# A nanobody against a CoA-binding domain-containing protein

An aspartate sits in a loop of the target, a CoA-binding domain-containing protein, offering its carboxylate to an approaching nanobody. The same site includes a second aspartate, several arginines and nonpolar helical surface.

Target: MYGDEAAVRKILTGLGDTWAIVGLSSNQRRAAYGVAEVLQRYGKRVVPVHPKAETVHGEQGYASLADIPFDVDVVDVFVNSDLAGAVADEAVSKGAKAVWFQLDVIDEAAYDRTRAAGLEMVMDRCPAIEIPRLG

Starting nanobody: DVQLQASGGGSVQAGGSLRLSCVASQNLSISGAVGWYRQVPGSQRERVALILLGSIEYAGSVEGRFTISRDNAKNSIYLQMNNLKPEDSAVYYCRAKSLHTYWGQGTQVTVSS

The predicted pose of the binder on its target:
């Protein structure tokens, strides 16, 4: 819906491999848990970001993007639409190359300003759906 | 092209139950996502339940009361709604997301206090 096929391909294959996953905890009932594993199998380094800062899928977690002591390439957002815009702003401040809003995460104003800051961005998309279609 | 037909809505008293059905015109992808959403006039459509990668998520307001399920043999998605409350009143839509997004036309649920 938001972001075209070229943007999806670029984020998944062309902007580096370090993905901060905002909303990723050890709760296996949440979509973030399974989607992070899909990204790992695809060759991405996943970095869990959640207030609990848990280790998930063998990766050290952090309480915020700012707490991550290294650069990230993509910020993948599972928090609800009311909170997602602030996370996108944090991704811009962190120096990320792209922001990815998951299924049902939509904030058009955040989309516009993130794109204006020079980042790639998609909304209402999921890597678990998109990766099989890359061929 | 996939067409979704939602049904099963109606009027019930608070505490009652309804079962919504959504039938797809062709096979729903296992790698895709399916869900139920609801909308009241003047508000944006909000997610109620989602199946993705075999995981099931619910909105906090319905957890423990609603159950989403799918039957791939019948190309169908269901929402069992128990212990209904007046605030559950809305038009309910099913959604299938793969490469494209497909929406059902909606079915009205009205819960009287």
């Amino acid at each position: 819906m938001y972001g075209d096929e070229a943007a999806v391909r670029k984020i998944l294959t062309g902007l580096g491999d370090t993905w901060a996953i905002v909303g990723l905890s050890s709760n296996q009932r949440r979509a973030a848990y399974g989607v992070a594993e899909v990204l790992q199998r695809y060759g991405k380094r996943v970095v869990p970001v959640h207030p609990k800062a848990e280790t998930v899928h063998g990766e050290q977690g952090y309480a915020s993007l700012a707490d991550i002591p290294f650069d990230v390439d993509v910020v993948d957002v599972f928090v609800n639409s009311d909170l997602a815009g602030a996370v996108a702003d944090e991704a811009v401040s962190k120096g990320a190359k792209a922001v990815w809003f998951q299924l049902d995460v939509i904030d058009e104003a955040a989309y516009d300003r993130t794109r204006a800051a020079g980042l790639e961005m998609v909304m209402d998309r999921c890597p678990a759906i998109e990766i099989p279609r890359l061929g | 092209d996939v067409q979704l037909q939602a049904s099963g809505g109606g009027s019930v008293q608070a505490g009652g139950s309804l079962r919504l059905s959504c039938v797809a015109s062709q096979n729903l992808s296992i790698s895709g996502a399916v869900g139920w959403y609801r909308q009241v006039p003047g508000s944006q459509r909000e997610r109620v339940a989602l199946i993705l990668l075999g995981s099931i998520e619910y909105a906090g307001s319905v957890e423990g009361r609603f159950t989403i399920s799918r039957d791939n043999a019948k190309n169908s998605i269901y929402l069992q709604m128990n212990n209904l409350k007046p605030e559950d009143s809305a038009v309910y839509y099913c959604r299938a997301k793969s490469l494209h997004t497909y929406w059902g036309q909606g079915t009205q649920v009205t819960v009287s206090s």

Numbering is sequential along each chain, not by an antibody scheme. All structures and binding outcomes here are computed from predicted interfaces, not measured.

At the start, binder Tyr37, Arg47 and Arg95 surround that aspartate, Asp104, and Arg95 also reaches target Asp124. In CDR2, the binder's second recognition loop, Leu52 and Leu53 cover nonpolar surface while Glu57 pairs with target Arg30. Each variant is compared with the baseline, the best design so far.

## Ser31Asn and Leu99Gly

Binder Ser31 in CDR1 grazes target Ala128 and Ile129, while Leu99 in CDR3 rests against target Arg133. The variant scores far above the start and becomes the baseline. Asn31 meets target Pro132, and Gly99 makes only glancing contacts. Either the new packing or a freer CDR3 could be responsible.

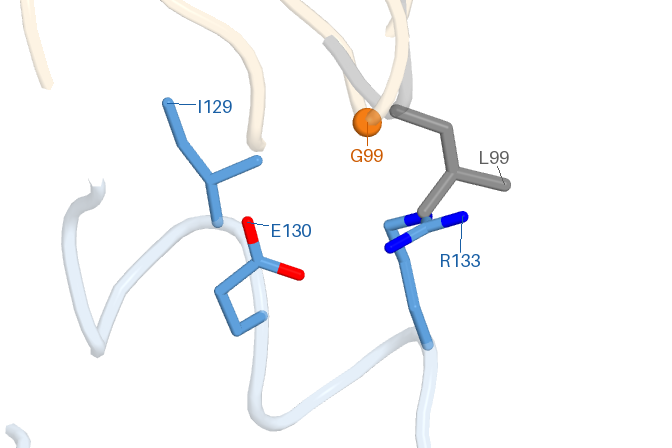
Leu99Gly, with the old side chain gray, the new residue orange, and target Ile129, Glu130 and Arg133 blue. Each close-up shows one of several predicted models, with close polar atoms joined by dashes; some don't hold up in repeat predictions, and the text doesn't count them.

## Ser55Gly and Lys97Arg

Binder Ser55 in CDR2 brushes target Gln28 and Arg29. Lys97 in CDR3 lies against target Leu103 and Arg125 and hydrogen-bonds to the Asp124 backbone. The pair is computed to be favorable and is kept. Arg97 retains that bond and takes over the Asp124 salt bridge from Arg95, while binder Leu52 shifts onto target Ala31 and Val35. A guanidinium group may suit this combination of backbone and carboxylate, though glycine could also contribute.

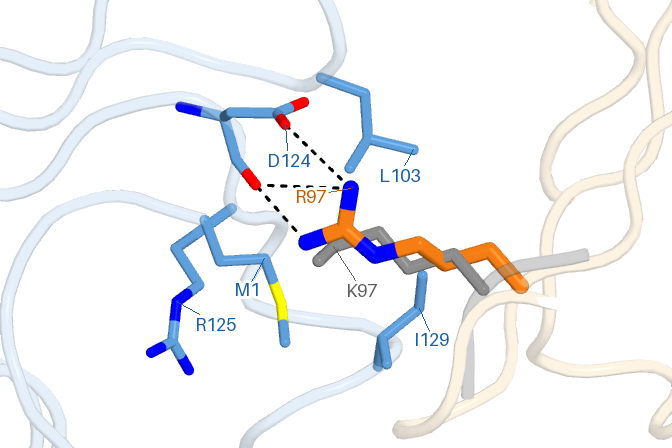
Lys97Arg beside target Met1, Asp124 and Arg125.

## Arg95Leu and Arg97Phe

These CDR3 arginines pair with target Asp104 and Asp124, respectively. Replacing them scores far below the baseline. No reliable binding arrangement emerges, plausibly because nonpolar side chains cannot compensate the carboxylates.

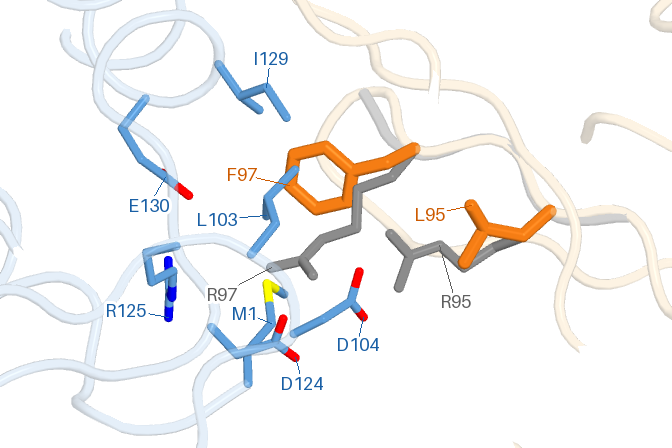
Arg95Leu and Arg97Phe, overlaid on the earlier pose near target Asp104 and Asp124.

## Gly54Lys

Binder Gly54 in CDR2 has no persistent target contact. Lysine here is computed to be strongly unfavorable, and the nanobody's placement becomes uncertain. The loop may need glycine's small size or unusual backbone angles.

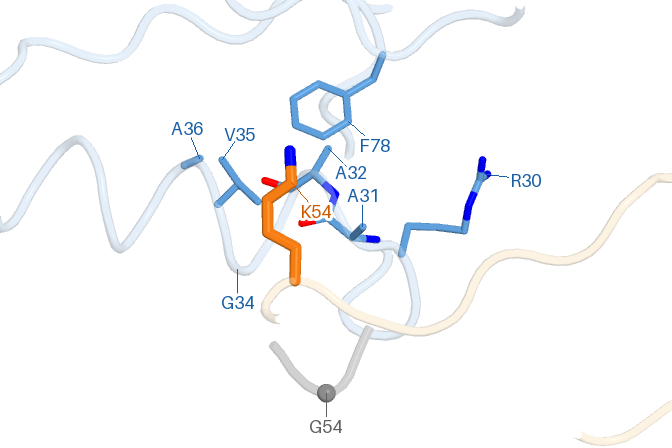
Gly54Lys, overlaid on the earlier pose near target Arg30, Ala31 and Gly34.

## Asn31Tyr

Binder Asn31 lightly touches target Ala128, Ile129 and Pro132. The variant scores far below the baseline. Tyr31 finds no steady partner, and binder Leu53 loses target Gly34, although binder Glu63 gains a salt bridge to target Arg30. The ring may be too bulky for the original fit.

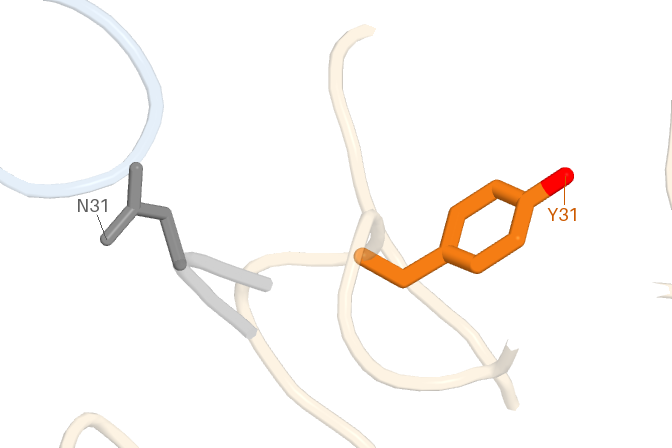
Asn31Tyr, with the old binder overlaid on the new pose and no target residue near enough to draw.

## Arg95Ser and Arg97Tyr

The binder arginines that bridge to target Asp104 and Asp124 become neutral hydroxyl-bearing residues. This scores far below the baseline, with no dependable pose. Hydrogen-bonding capacity apparently cannot stand in for both charges.

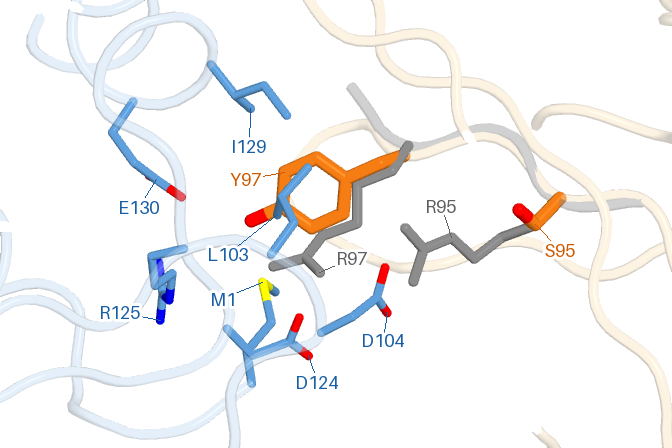
Arg95Ser and Arg97Tyr, overlaid on the earlier pose near target Asp104 and Asp124.

## Leu52Val and Arg95Glu

Binder Leu52 contacts target Ala31, Val35 and Cys126, and Arg95 pairs with target Asp104. Together the changes are computed to be strongly unfavorable. Val52 only skims its patch, Glu95 has no stable contact, and binder Arg97 gains a bridge to Asp104 while losing its bond to the Asp124 backbone. Shorter reach and charge repulsion are both plausible causes.

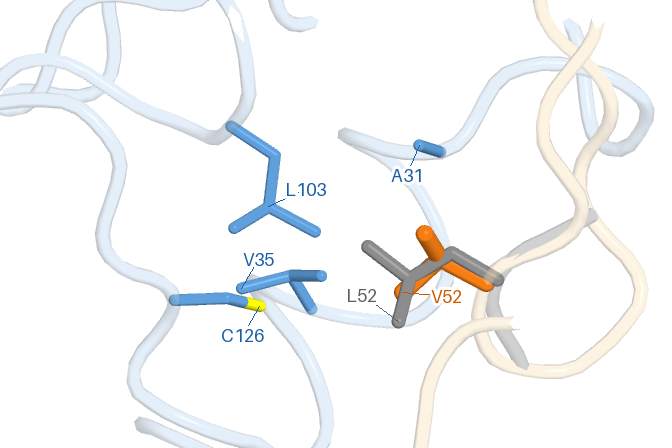
Leu52Val with target Ala31, Val35, Leu103 and Cys126.

## Asn31Val and Gly55Pro

Binder Asn31 grazes the target helix around Ile129, and Gly55 skims target Arg29 through Ala31. The result scores far below the baseline. Val31 disengages, Pro55 only brushes target Gln28, and binder Ile56 loses its backbone hydrogen bond with target Arg29. Proline may distort CDR2, but its effect is not separated from valine's.

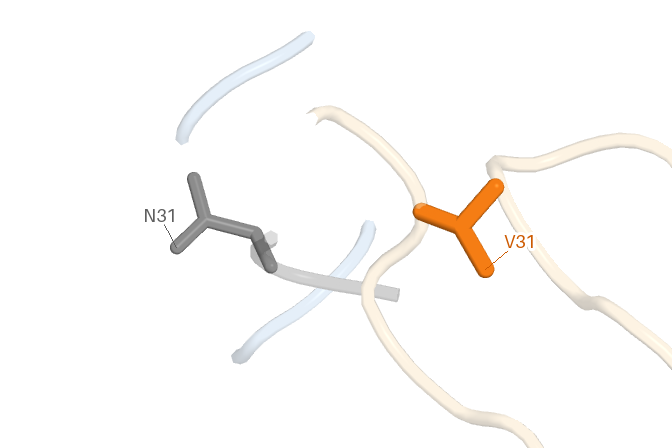
Asn31Val, with the old binder overlaid on the new pose and no target residue within drawing range.

## Gly55Pro

Binder Gly55, loosely touching target Arg29 through Ala31, now changes alone. The change is computed to be strongly unfavorable. Pro55 holds no contact, binder Leu52 leaves target Ala31, and binder Arg47 loses its bond to the target Leu103 backbone. Proline's constrained backbone probably shifts the wider interface.

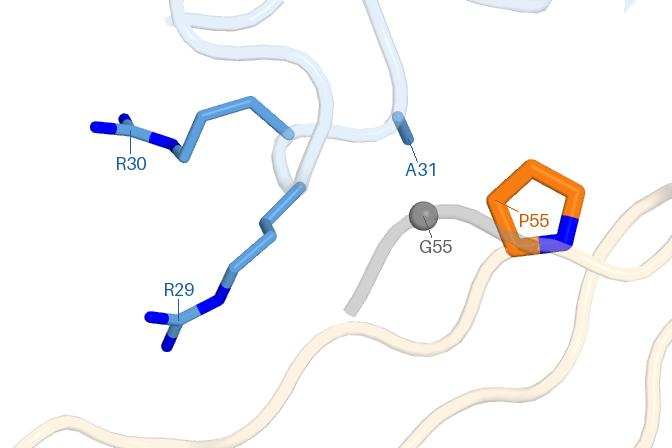
Gly55Pro beside target Arg29, Arg30 and Ala31.

## Gly32Ile and Arg97Tyr

Binder Gly32 in CDR1 brushes target Ile129, while Arg97 engages target Asp124 and Met1. The variant scores below the baseline. Ile32 has no lasting contact, but Tyr97 lies on target Leu103 and Ile129 and hydrogen-bonds to Glu130. Binder Arg95 picks up Asp124, perhaps softening the loss of its neighbor's charge.

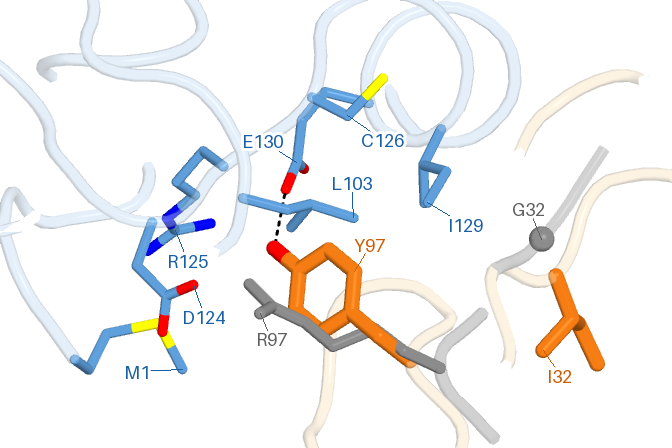
Gly32Ile and Arg97Tyr with target Leu103, Asp124, Ile129 and Glu130.

## Asn31Gln and Gly55Pro

Binder Asn31 and Gly55 make light contacts around target Pro132 and Arg29, respectively. Their replacement scores far below the baseline. Gln31 and Pro55 press more closely on those residues, yet binder Ile56 loses its backbone bond and Leu52 leaves target Ala31 and Val35. The added packing seemingly cannot offset proline's cost.

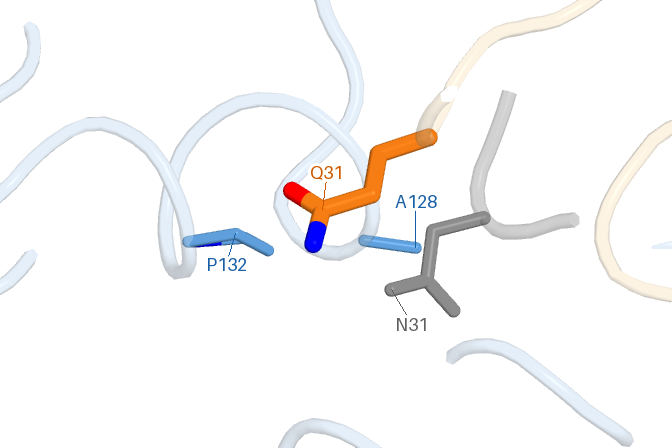
Asn31Gln with target Ala128 and Pro132.

## Gly32Ala and Ile56Ala

Binder Gly32 grazes target Ile129, and Ile56 in CDR2 bonds backbone to backbone with target Arg29. The pair is computed to be unfavorable. Ala32 has no steady contact, Ala56 loses the bond, and binder Leu52 slips off target Ala31 and Val35. Isoleucine's side chain may help position the loop's backbone.

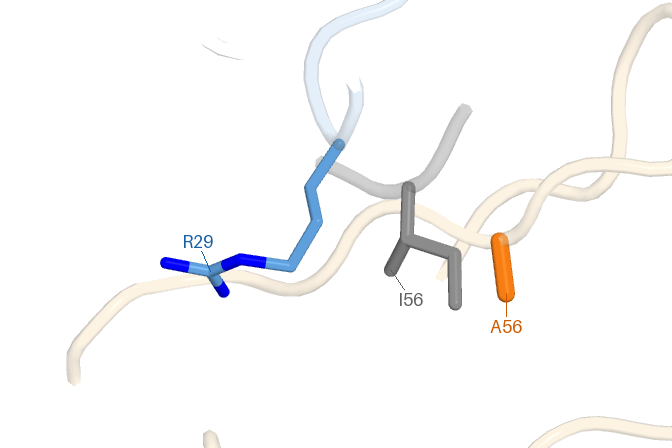
Ile56Ala beside target Arg29.

## Leu53Tyr and Gly55Trp

Binder Leu53 nestles against target Gly34, Val35 and Ala128, while Gly55 skims the target's Arg29 loop. The aromatic pair scores far below the baseline. Tyr53 disengages, Trp55 settles on target Gly34, and binder Ile56 loses its backbone bond. The rings probably prevent CDR2 from seating closely.

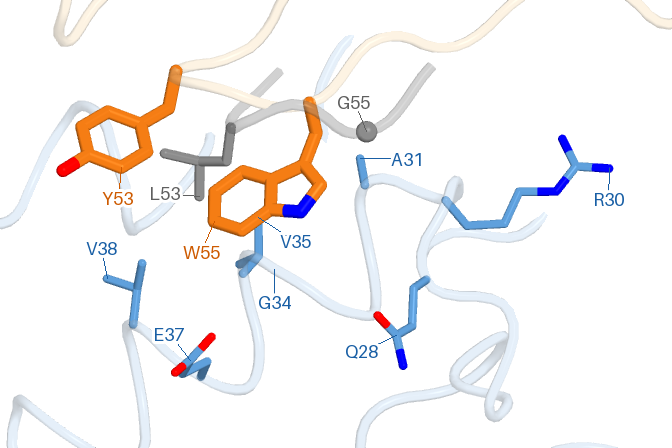
Leu53Tyr and Gly55Trp with target Ala31, Gly34, Val35 and Val38.

## Ser29Pro and Ser98Thr

Binder Ser29 in CDR1 has no regular target partner, and Ser98 in CDR3 brushes target Ile129 and Arg133. The variant scores above the baseline and replaces it. Contacts at both positions stay the same, but binder Asn31 gains a hydrogen bond to the target Ala128 backbone. Either change might help by restricting loop motion.

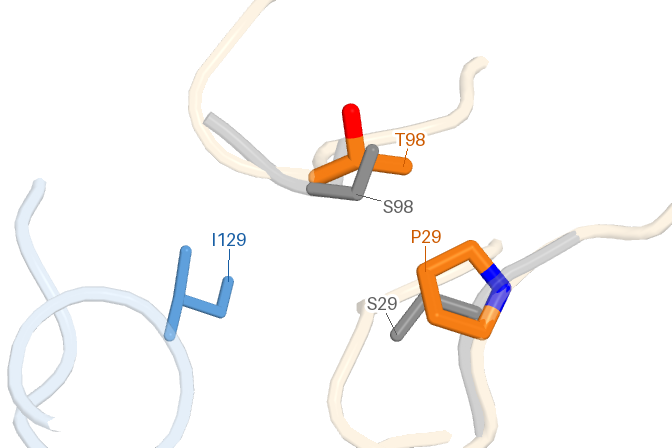
Ser29Pro and Ser98Thr with target Ile129.

## Gly32Ala

Binder Gly32, just touching target Ile129, gains a methyl group. This is computed to be favorable and is retained. Ala32 makes no steady contact, so contacts do not explain the gain. The result suggests that Ile56Ala caused the earlier pair's decline, although the baseline has since changed.

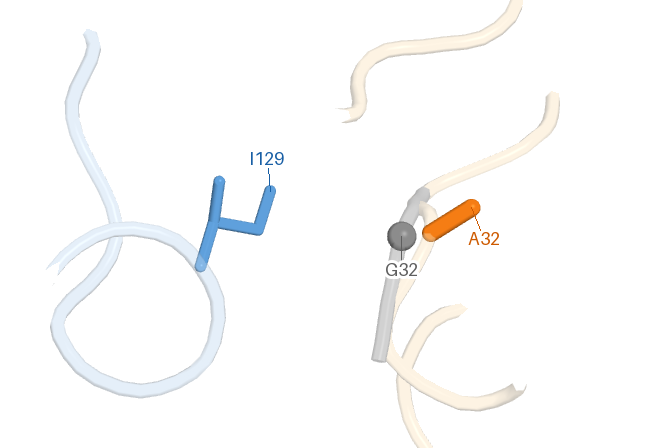
Gly32Ala near target Ile129.

## Leu52Phe and Leu53Lys

Together these binder leucines cover target Ala31, Gly34, Val35, Cys126 and Ala128. The variant scores far below the baseline and cannot be placed reliably. A larger ring, a charge against nonpolar surface, or both may be responsible.

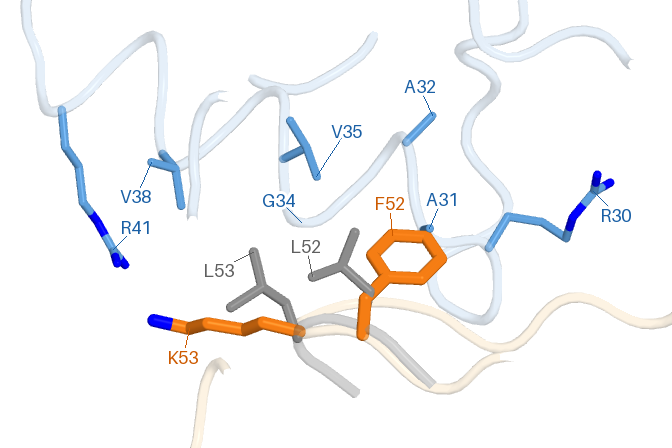
Leu52Phe and Leu53Lys, overlaid on the earlier pose near target Ala31, Gly34, Val35 and Val38.

## The resulting design

The best design carries Ser29Pro, Ser31Asn, Gly32Ala, Ser55Gly, Lys97Arg, Ser98Thr and Leu99Gly. It scores far above the start, with a confidently predicted interface.

Final nanobody: DVQLQASGGGSVQAGGSLRLSCVASQNLPINAAVGWYRQVPGSQRERVALILLGGIEYAGSVEGRFTISRDNAKNSIYLQMNNLKPEDSAVYYCRARTGHTYWGQGTQVTVSS

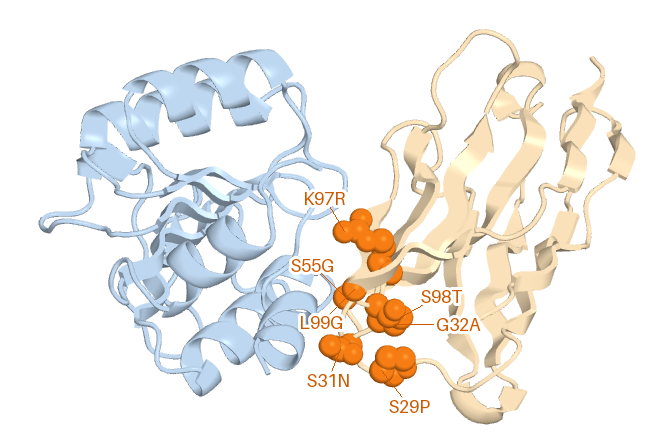
The final complex, with the target pale blue, the binder pale orange and side chains differing from the start as orange spheres.

## What the target wants

The predictions favor positive charge at the target's aspartates: binder Arg47 and Arg95, assisted by Tyr37, at Asp104, and Arg97 at Asp124. They favor leucines at binder positions 52 and 53 over the nonpolar patch around target Val35. Alongside, binder Ile56 bonds to the target Arg29 backbone, and Glu57 pairs with target Arg30.

Around this core, the preferred binder has glycines at 54 and 55, alanine at 32, and an asparagine at 31 that reaches the target Ala128 backbone. The predictions disfavor proline at 55, lysine at 54 and tyrosine at 31, as well as combinations that remove the CDR3 arginines or replace the CDR2 leucines with shorter, aromatic or charged residues.